The binder covered a surface of the aromatic-ring-hydroxylating dioxygenase subunit beta made up of a largely nonpolar loop, the strand that follows it, and nearby helix and loop residues. All structures and binding effects described here were computed, and none was measured.

Target sequence: MTADHTRVCDLLAEYGALIDLGKFYEWLDLFAEDCRYQILPRENFDRGLPAALVYCDSRAMLEDRIRALREANKYNIHTDRHVIGLPRILDDGLAVEAPFAVYQTDQEGETRLFATGLYRDQLEISGPRLKIRDKLILLDTFAIPSLLATPL

Starting minibinder, 77 residues: SRRRHYIERVVEVAEHADENGIDPEDTVQAIYDIFMFNQFPAEQIEEIINQVMEEYGDNPYVVRIARLLLAKVRENQ

This is the structural model for those sequences.
Amino acid sequence: MTADHTRVCDLLAEYGALIDLGKFYEWLDLFAEDCRYQILPRENFDRGLPAALVYCDSRAMLEDRIRALREANKYNIHTDRHVIGLPRILDDGLAVEAPFAVYQTDQEGETRLFATGLYRDQLEISGPRLKIRDKLILLDTFAIPSLLATPL
Amino acid sequence: SRRRHYIERVVEVAEHADENGIDPEDTVQAIYDIFMFNQFPAEQIEEIINQVMEEYGDNPYVVRIARLLLAKVRENQ
């Protein structure tokens, strides 16, 4: 069984929406239990250097990171908006690429570009659902201290 | 544990860099960036580096990267 384009688009739309709404436990449920989640600067990727800024090798580890990020930023009030482009589906329909941008709006109403990059995902079929087995976030943005405020 | 996780991250990055002929200074900078992004205080970074050298002391490349990283951490305090 393979994913079709519509199911992949629905997954990515749900992915962004759940983060933006702060529904992080529902967002975590999009991942396989033994998933991998990485944020890798594009310059390191281009060099073949696997020096990811964030590396989680399970849903449980990703949950721990999200919990820590929320606690560290509970007084940092802002609105996030994921803009995820149309995906490219590769190989067997389970390897997916999609560009993304995340905008942040502060309490004064100023909107700034927070991050841009490319998702490179490996999906798996889990019963009637698609799950993310491996998410690689190739990050174009160089100024990254505020990435602790939200998952990408 | 968080400490064990980052020991393994340092070793894995160093070993891949060696296998792919990546410049040691670029490798050290990339590992340093991992620690800075994750907001490690300098003393915790030094503890992790020292444990890397203790556990992986028979791997000359890992020890070289660890020593360069330690120097970088101390220099940037």
């Amino acid at each position: 069984m393979t994913a079709d384009h519509t199911r992949v688009c629905d997954l990515l739309a749900e992915y962004g929406a759940l983060i933006d709404l702060g529904k992080f436990y529902e967002w975590l449920d999009l991942f396989a239990e033994d998933c991998r989640y990485q944020i890798l600067p594009r310059e390191n990727f281009d060099r073949g250097l696997p020096a990811a800024l964030v590396y989680c090798d399970s849903r449980a580890m990703l949950e721990d990171r999200i919990r820590a990020l929320r606690e560290a930023n509970k007084y940092n009030i802002h609105t996030d908006r994921h803009v995820i482009g149309l995906p490219r589906i590769l190989d067997d329909g389970l390897a997916v690429e999609a560009p993304f941008a995340v905008y942040q709006t502060d309490q004064e109403g100023e909107t700034r570009l927070f991050a841009t990059g490319l998702y490179r995902d490996q999906l798996e079929i889990s019963g009637p659902r698609l799950k993310i087995r491996d998410k690689l976030i190739l990050l174009d943005t160089f100024a990254i201290p505020s990435l602790l405020a939200t998952p990408l | 544990s968080r400490r064990r996780h980052y020991i393994e991250r340092v070793v894995e990055v160093a070993e891949h860099a060696d296998e792919n002929g990546i410049d040691p200074e670029d490798t050290v900078q990339a590992i340093y960036d991992i620690f800075m992004f994750n907001q490690f205080p300098a003393e915790q970074i030094e503890e992790i580096i020292n444990q890397v050298m203790e556990e992986y002391g028979d791997n000359p490349y890992v020890v070289r990267i660890a020593r360069l990283l330690l120097a970088k951490v101390r220099e940037n305090q």

In the starting model, binder residues Val13, His16, Ile22, Ala30 and Ile34 lay against the target loop from Leu49 to Ala52. The binder's His5, Arg9, Phe37 and Asn38 met the strand from Leu53 to Tyr55. Each round mutated the best design so far, called the baseline, and was judged against it.

In round 1, I22L+F37K was predicted to bind more weakly. Binder Leu22 kept the contact that isoleucine had made with target Leu49. On helix 2, Phe37 had rested against target Leu53, Val54 and Ile144, whereas lysine touched Leu53 and Leu147 and hydrogen-bonded to the backbone of Phe142 and Ile144. Those bonds may have been a poor exchange for an aromatic ring on a nonpolar patch, although neither mutation was tested alone.

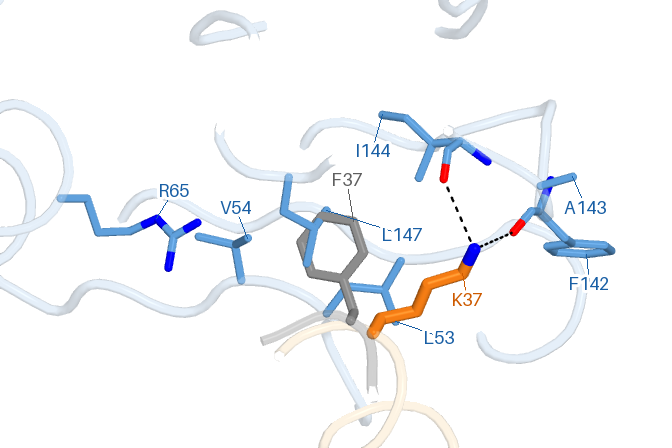
F37K is shown with the old side chain in gray, the new one in orange, and target residues including Leu53, Phe142, Ile144 and Leu147 in blue. Here and below, any dashes link polar atoms that lie close in one sampled model; the text counts only contacts that most of the models share.

Round 2 tested I34S, which was inferior by the score. On binder helix 2, Ile34 had covered target Ala51 and Ala52, and serine replaced that packing with a hydrogen bond to the Ala52 backbone. The two alanines appeared to be better served by a bulky nonpolar partner than by a small polar one.

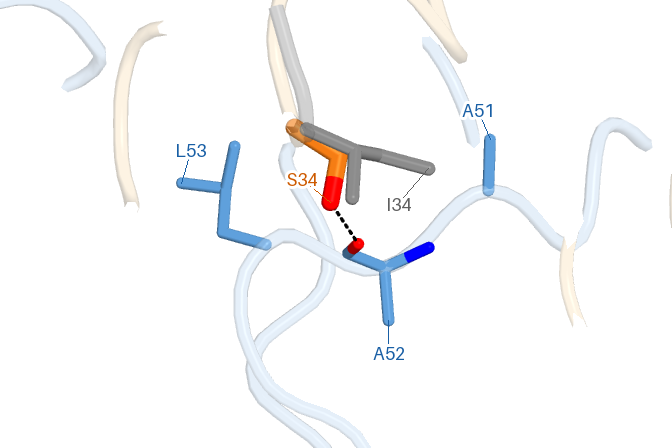
I34S is shown with target Ala51, Ala52 and Leu53.

A30V+F37L, in round 3, was expected to be a far weaker binder. Binder Ala30 had touched target Leu49, and Phe37 had covered the patch around target Leu53, but the variant could not be placed reliably on the target. Crowding by valine and loss of the aromatic ring were both plausible causes, with no dependable new contacts to distinguish them.

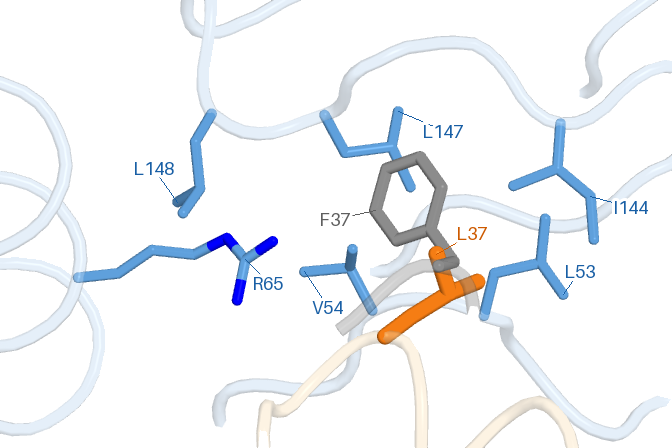
F37L is shown with target residues including Leu53, Val54 and Ile144.

In round 4, Y6F was predicted to bind more weakly. Tyr6, on binder helix 1, had only grazed target Arg65, and phenylalanine made no lasting contact. Hydrogen bonds from binder His5 to the target Tyr55 backbone and from binder Asn38 to target Arg65 disappeared, although contacts formed elsewhere. The tyrosine hydroxyl may therefore have supported this end of the interface indirectly.

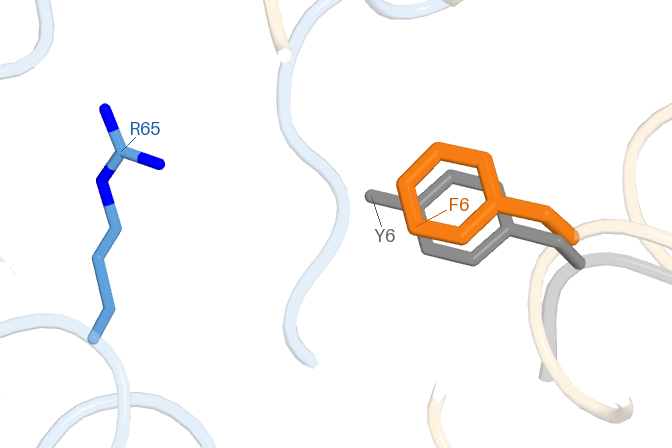
Y6F is shown beside target Arg65.

Round 5 introduced E75A, which was predicted to bind more tightly and became the baseline. Position 75, on binder helix 4, had no stable contact with the target as either glutamate or alanine. Elsewhere, binder Val13 gained packing against target Pro50, and binder Arg9 lost its hydrogen bond to the target Ala52 backbone. These shifts did not clearly explain the gain.

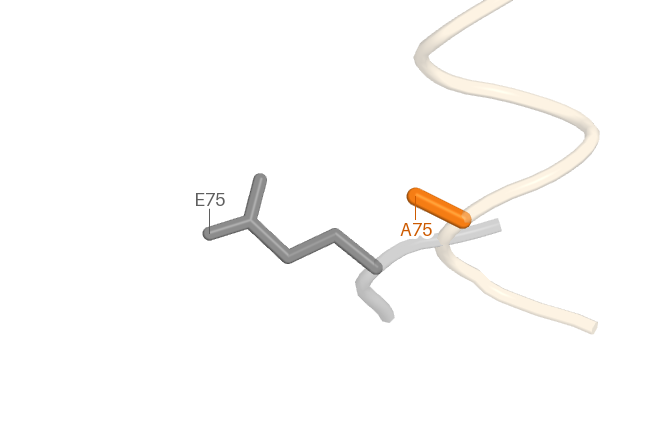
E75A is shown with no target residue near enough to draw.

E54R, in round 6, left predicted binding about the same and was not retained. Neither side chain at this position on binder helix 3 engaged the target, which probably explained why reversing the charge mattered so little.

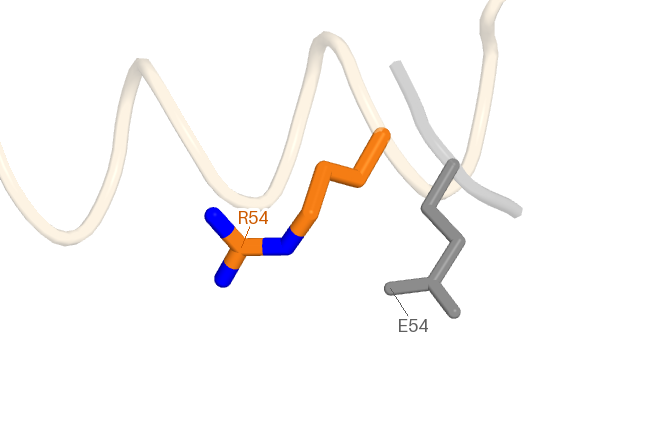
E54R is shown without target residues, none being within drawing range.

In round 7, A30S was comparable to the baseline by the score and was not kept. Binder Ala30 had only light contact with target Asn44, Leu49 and Ala51 in this baseline, while serine hydrogen-bonded to target Arg47. Among other shifts, binder Ile34 lost its packing against target Ala52. A small polar group seemed to fit here without offering a net advantage.

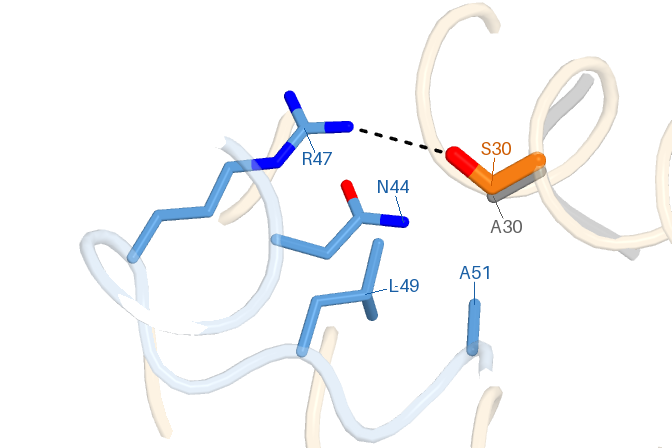
A30S is shown with target Asn44, Arg47, Leu49 and Ala51.

The V13S variant of round 8 was expected to be a weaker binder. From binder helix 1, Val13 had spanned target Leu49, Pro50 and Ala51, but serine reached only Ala51. As at binder position 34, the result suggested that this loop favored nonpolar coverage.

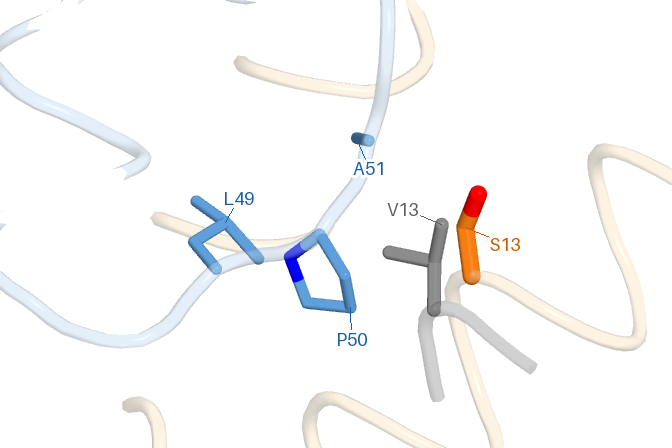
V13S is shown against target Leu49, Pro50 and Ala51.

Round 9 combined A17I+N20Y on binder helix 1, and the pair was far inferior by the score. Ala17 had brushed target Leu49, whereas isoleucine held no steady contact. Tyr20 lay against target Gly48 but lacked the hydrogen bond that Asn20 had made to its backbone, and binder Ile22 lost contact with target Arg47. The added bulk may have disturbed the fit around the loop, though the two effects could not be separated.

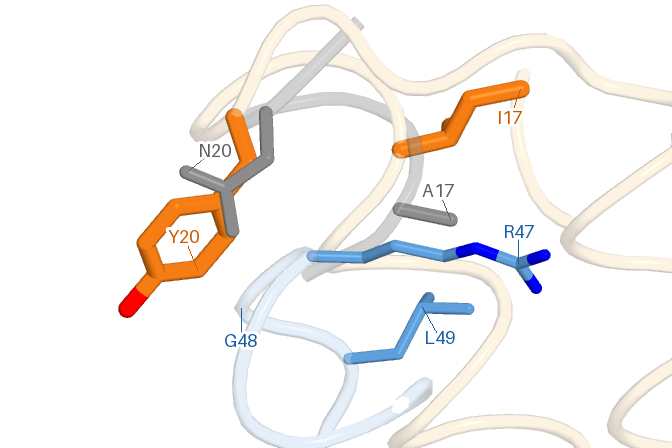
A17I+N20Y is shown with target Arg47, Gly48 and Leu49.

In round 10, I31L+Q39G was predicted to bind more weakly. Position 31, on binder helix 2, made no persistent target contact before or after. In the following binder loop, glycine removed the marginal contact of Gln39 with target Ser146 and Leu147. Contacts along target Arg47 to Ala52 also rearranged, including loss of the hydrogen bond from binder Asn20. Altered internal packing or a more flexible loop could have been responsible.

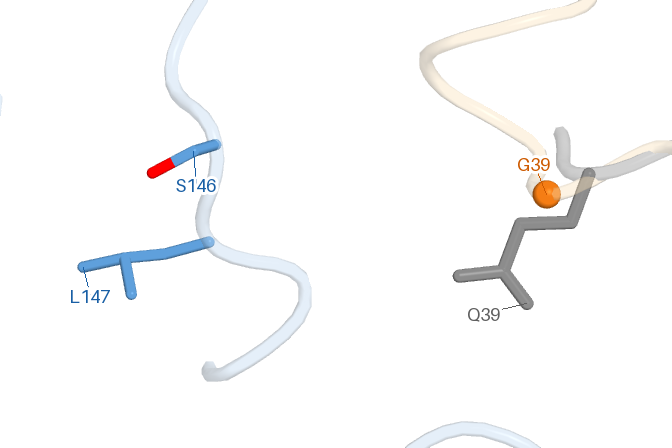
Q39G is shown near target Ser146 and Leu147.

R9M+F37I, in round 11, was expected to be a much weaker binder. In the baseline, binder Arg9 lay against target Tyr55, and binder Phe37 against target Leu53, Val54, Ile144 and Leu148. The variant gave no trustworthy binding geometry. Replacement of Phe37 had again accompanied a loss, consistent with a need for its broad ring, but again a second mutation prevented firm attribution.

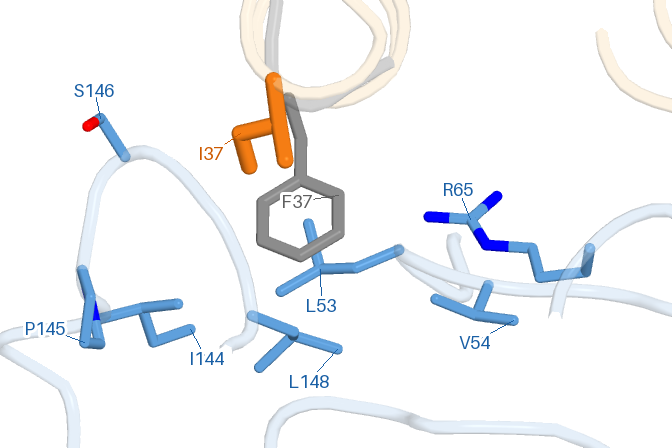
F37I is overlaid on the earlier design's pose, with target residues including Leu53, Val54, Ile144 and Leu148.

Round 12 tested D26F, which was predicted to bind about as tightly as the baseline and was not adopted. Asp26, on binder helix 2, had formed a salt bridge with target Arg47, while phenylalanine packed against target Glu43, Asn44, Arg47 and Leu49. The wider packing apparently offset, without exceeding, the loss of the salt bridge and of contacts made by binder Val13, Asn20 and Ile22.

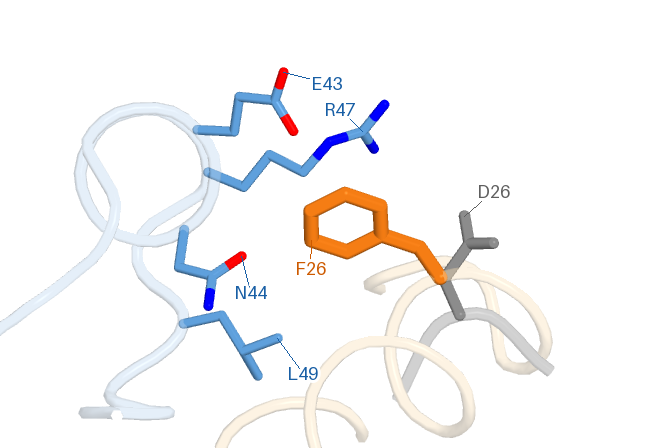
D26F is shown with target Glu43, Asn44, Arg47 and Leu49.

In round 13, H16A+I48V was superior by the score, and both mutations joined E75A in the baseline. On binder helix 1, Ala16 touched target Pro50 just as histidine had, while position 48, on binder helix 3, had no stable target contact in either form. Alanine favors helices and may have presented a sufficient nonpolar surface to the proline. However, the contacts did not explain the gain, and neither mutation could be credited alone.

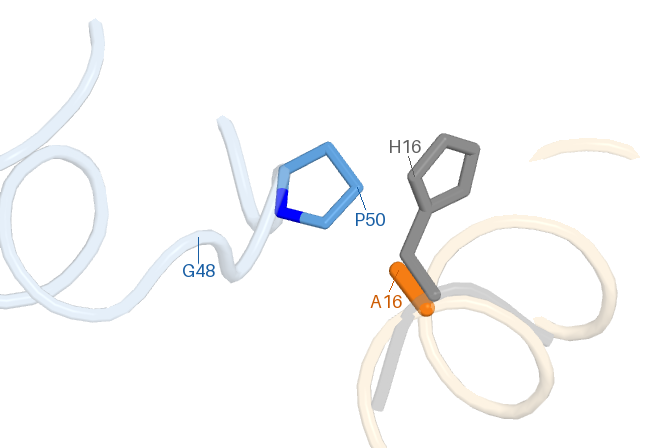
H16A is shown with target Gly48 and Pro50.

R2W+A17W, in round 14, was predicted to bind far more weakly. Binder position 2 still did not engage the target. Trp17 went well beyond alanine's light touch on target Leu49, packing against Asn44, Leu49 and Ala51 and hydrogen-bonding to the Pro50 backbone. However, binder Val13 lost target Leu49 and Pro50, and binder Asn20 lost its bond to target Gly48. The large ring may have made its contacts by displacing better-placed neighbors.

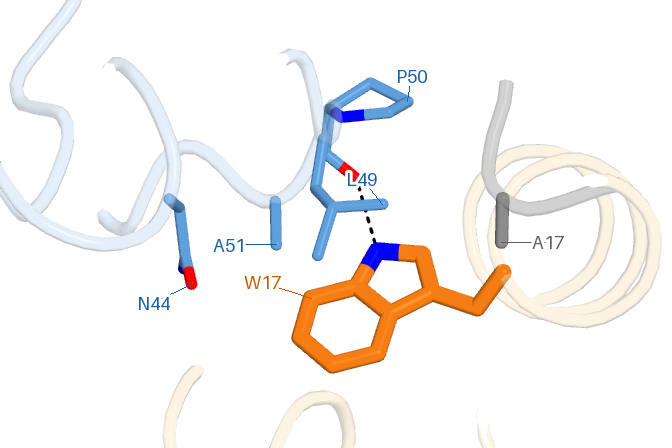
A17W is shown with target Asn44, Leu49, Pro50 and Ala51.

Round 15 paired E12D+A17P, giving a design that was inferior by the score. Binder position 12 stayed in marginal contact with target Pro50. Pro17 lost the light contact with target Leu49, and the bond from binder Asn20 to target Gly48 disappeared. Proline lacks a backbone amide hydrogen and may have distorted helix 1, although a contribution from Asp12 could not be excluded.

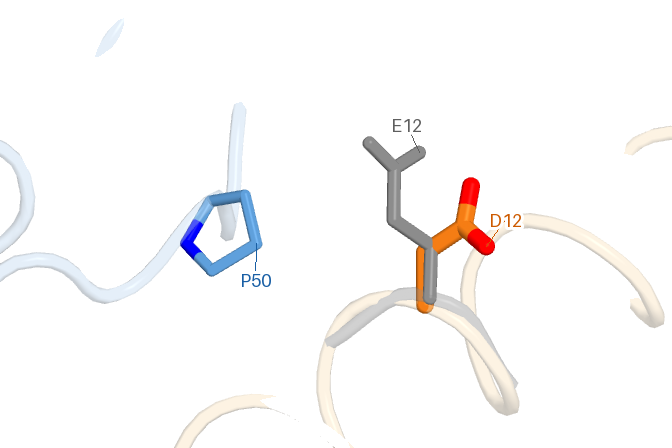
E12D is shown beside target Pro50.

In round 16, R2Y left predicted binding essentially unchanged and was not carried forward. Neither residue, near the start of binder helix 1, held a lasting target contact. Tolerance of an aromatic residue here pointed to A17W as the likelier cause of the loss in round 14.

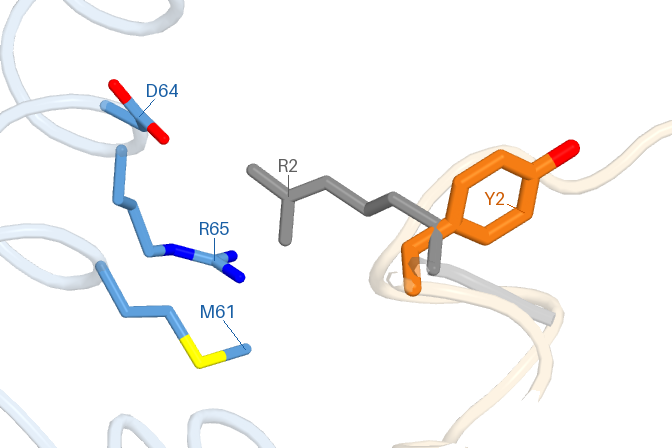
R2Y is shown with target Met61, Asp64 and Arg65.

I22F, in round 17, was expected to be a far weaker binder. Ile22, in the loop between binder helices 1 and 2, had packed against target Arg47 and Leu49. Phenylalanine kept both and added Gly48, but binder Asp26 lost its salt bridge to target Arg47, and binder Val13 lost target Pro50. The ring was probably too large or wrongly shaped to preserve the surrounding fit.

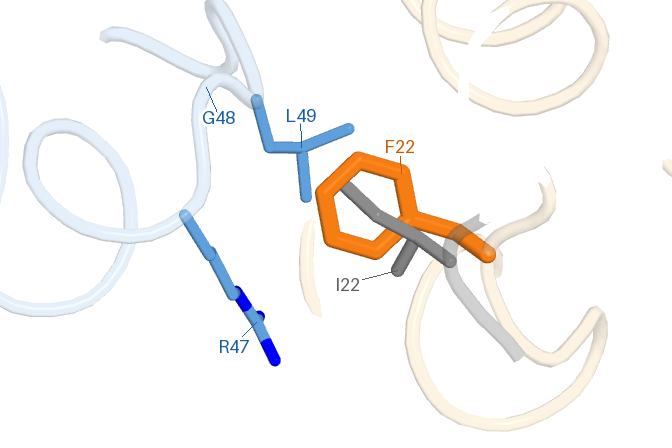
I22F is shown with target Arg47, Gly48 and Leu49.

The best design was the round 13 baseline, carrying H16A+I48V+E75A. It was predicted to bind far more tightly than the starting design, and its interface was modelled with confidence.

Final sequence: SRRRHYIERVVEVAEAADENGIDPEDTVQAIYDIFMFNQFPAEQIEEVINQVMEEYGDNPYVVRIARLLLAKVRANQ

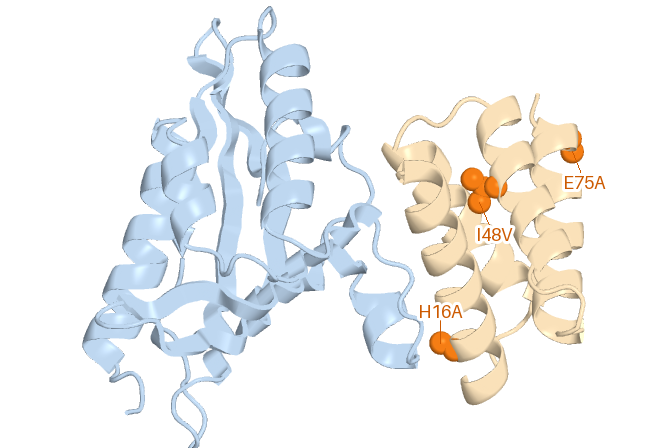
The final complex is shown with the target in pale blue, the binder in pale orange, and the side chains of H16A+I48V+E75A as orange spheres.

Overall, the predictions favored closely fitted nonpolar coverage of target Leu49 to Ala52, supplied by aliphatic side chains at binder positions 13, 22 and 34, with alanine sufficient at 16. They also appeared to favor phenylalanine at binder position 37, against target Leu53 and Val54, although that evidence came only from paired mutations. Polar contacts bordered this packing: binder His5, Asn20 and Asn38 bonded to the backbone of target Tyr55, Gly48 and Leu53, respectively, and Asn38 also reached target Arg65. Binder Arg9 lay against target Tyr55, and binder Asp26 paired with target Arg47, though phenylalanine served about equally well at 26.

The modelled gains came from smaller side chains at the edge of the interface or away from it, and new contacts often brought no benefit when existing ones were lost. The predictions argued against serine at binder positions 13 and 34, phenylalanine at 22, removal of the Tyr6 hydroxyl and, less directly, a bulky residue or proline in place of Ala17.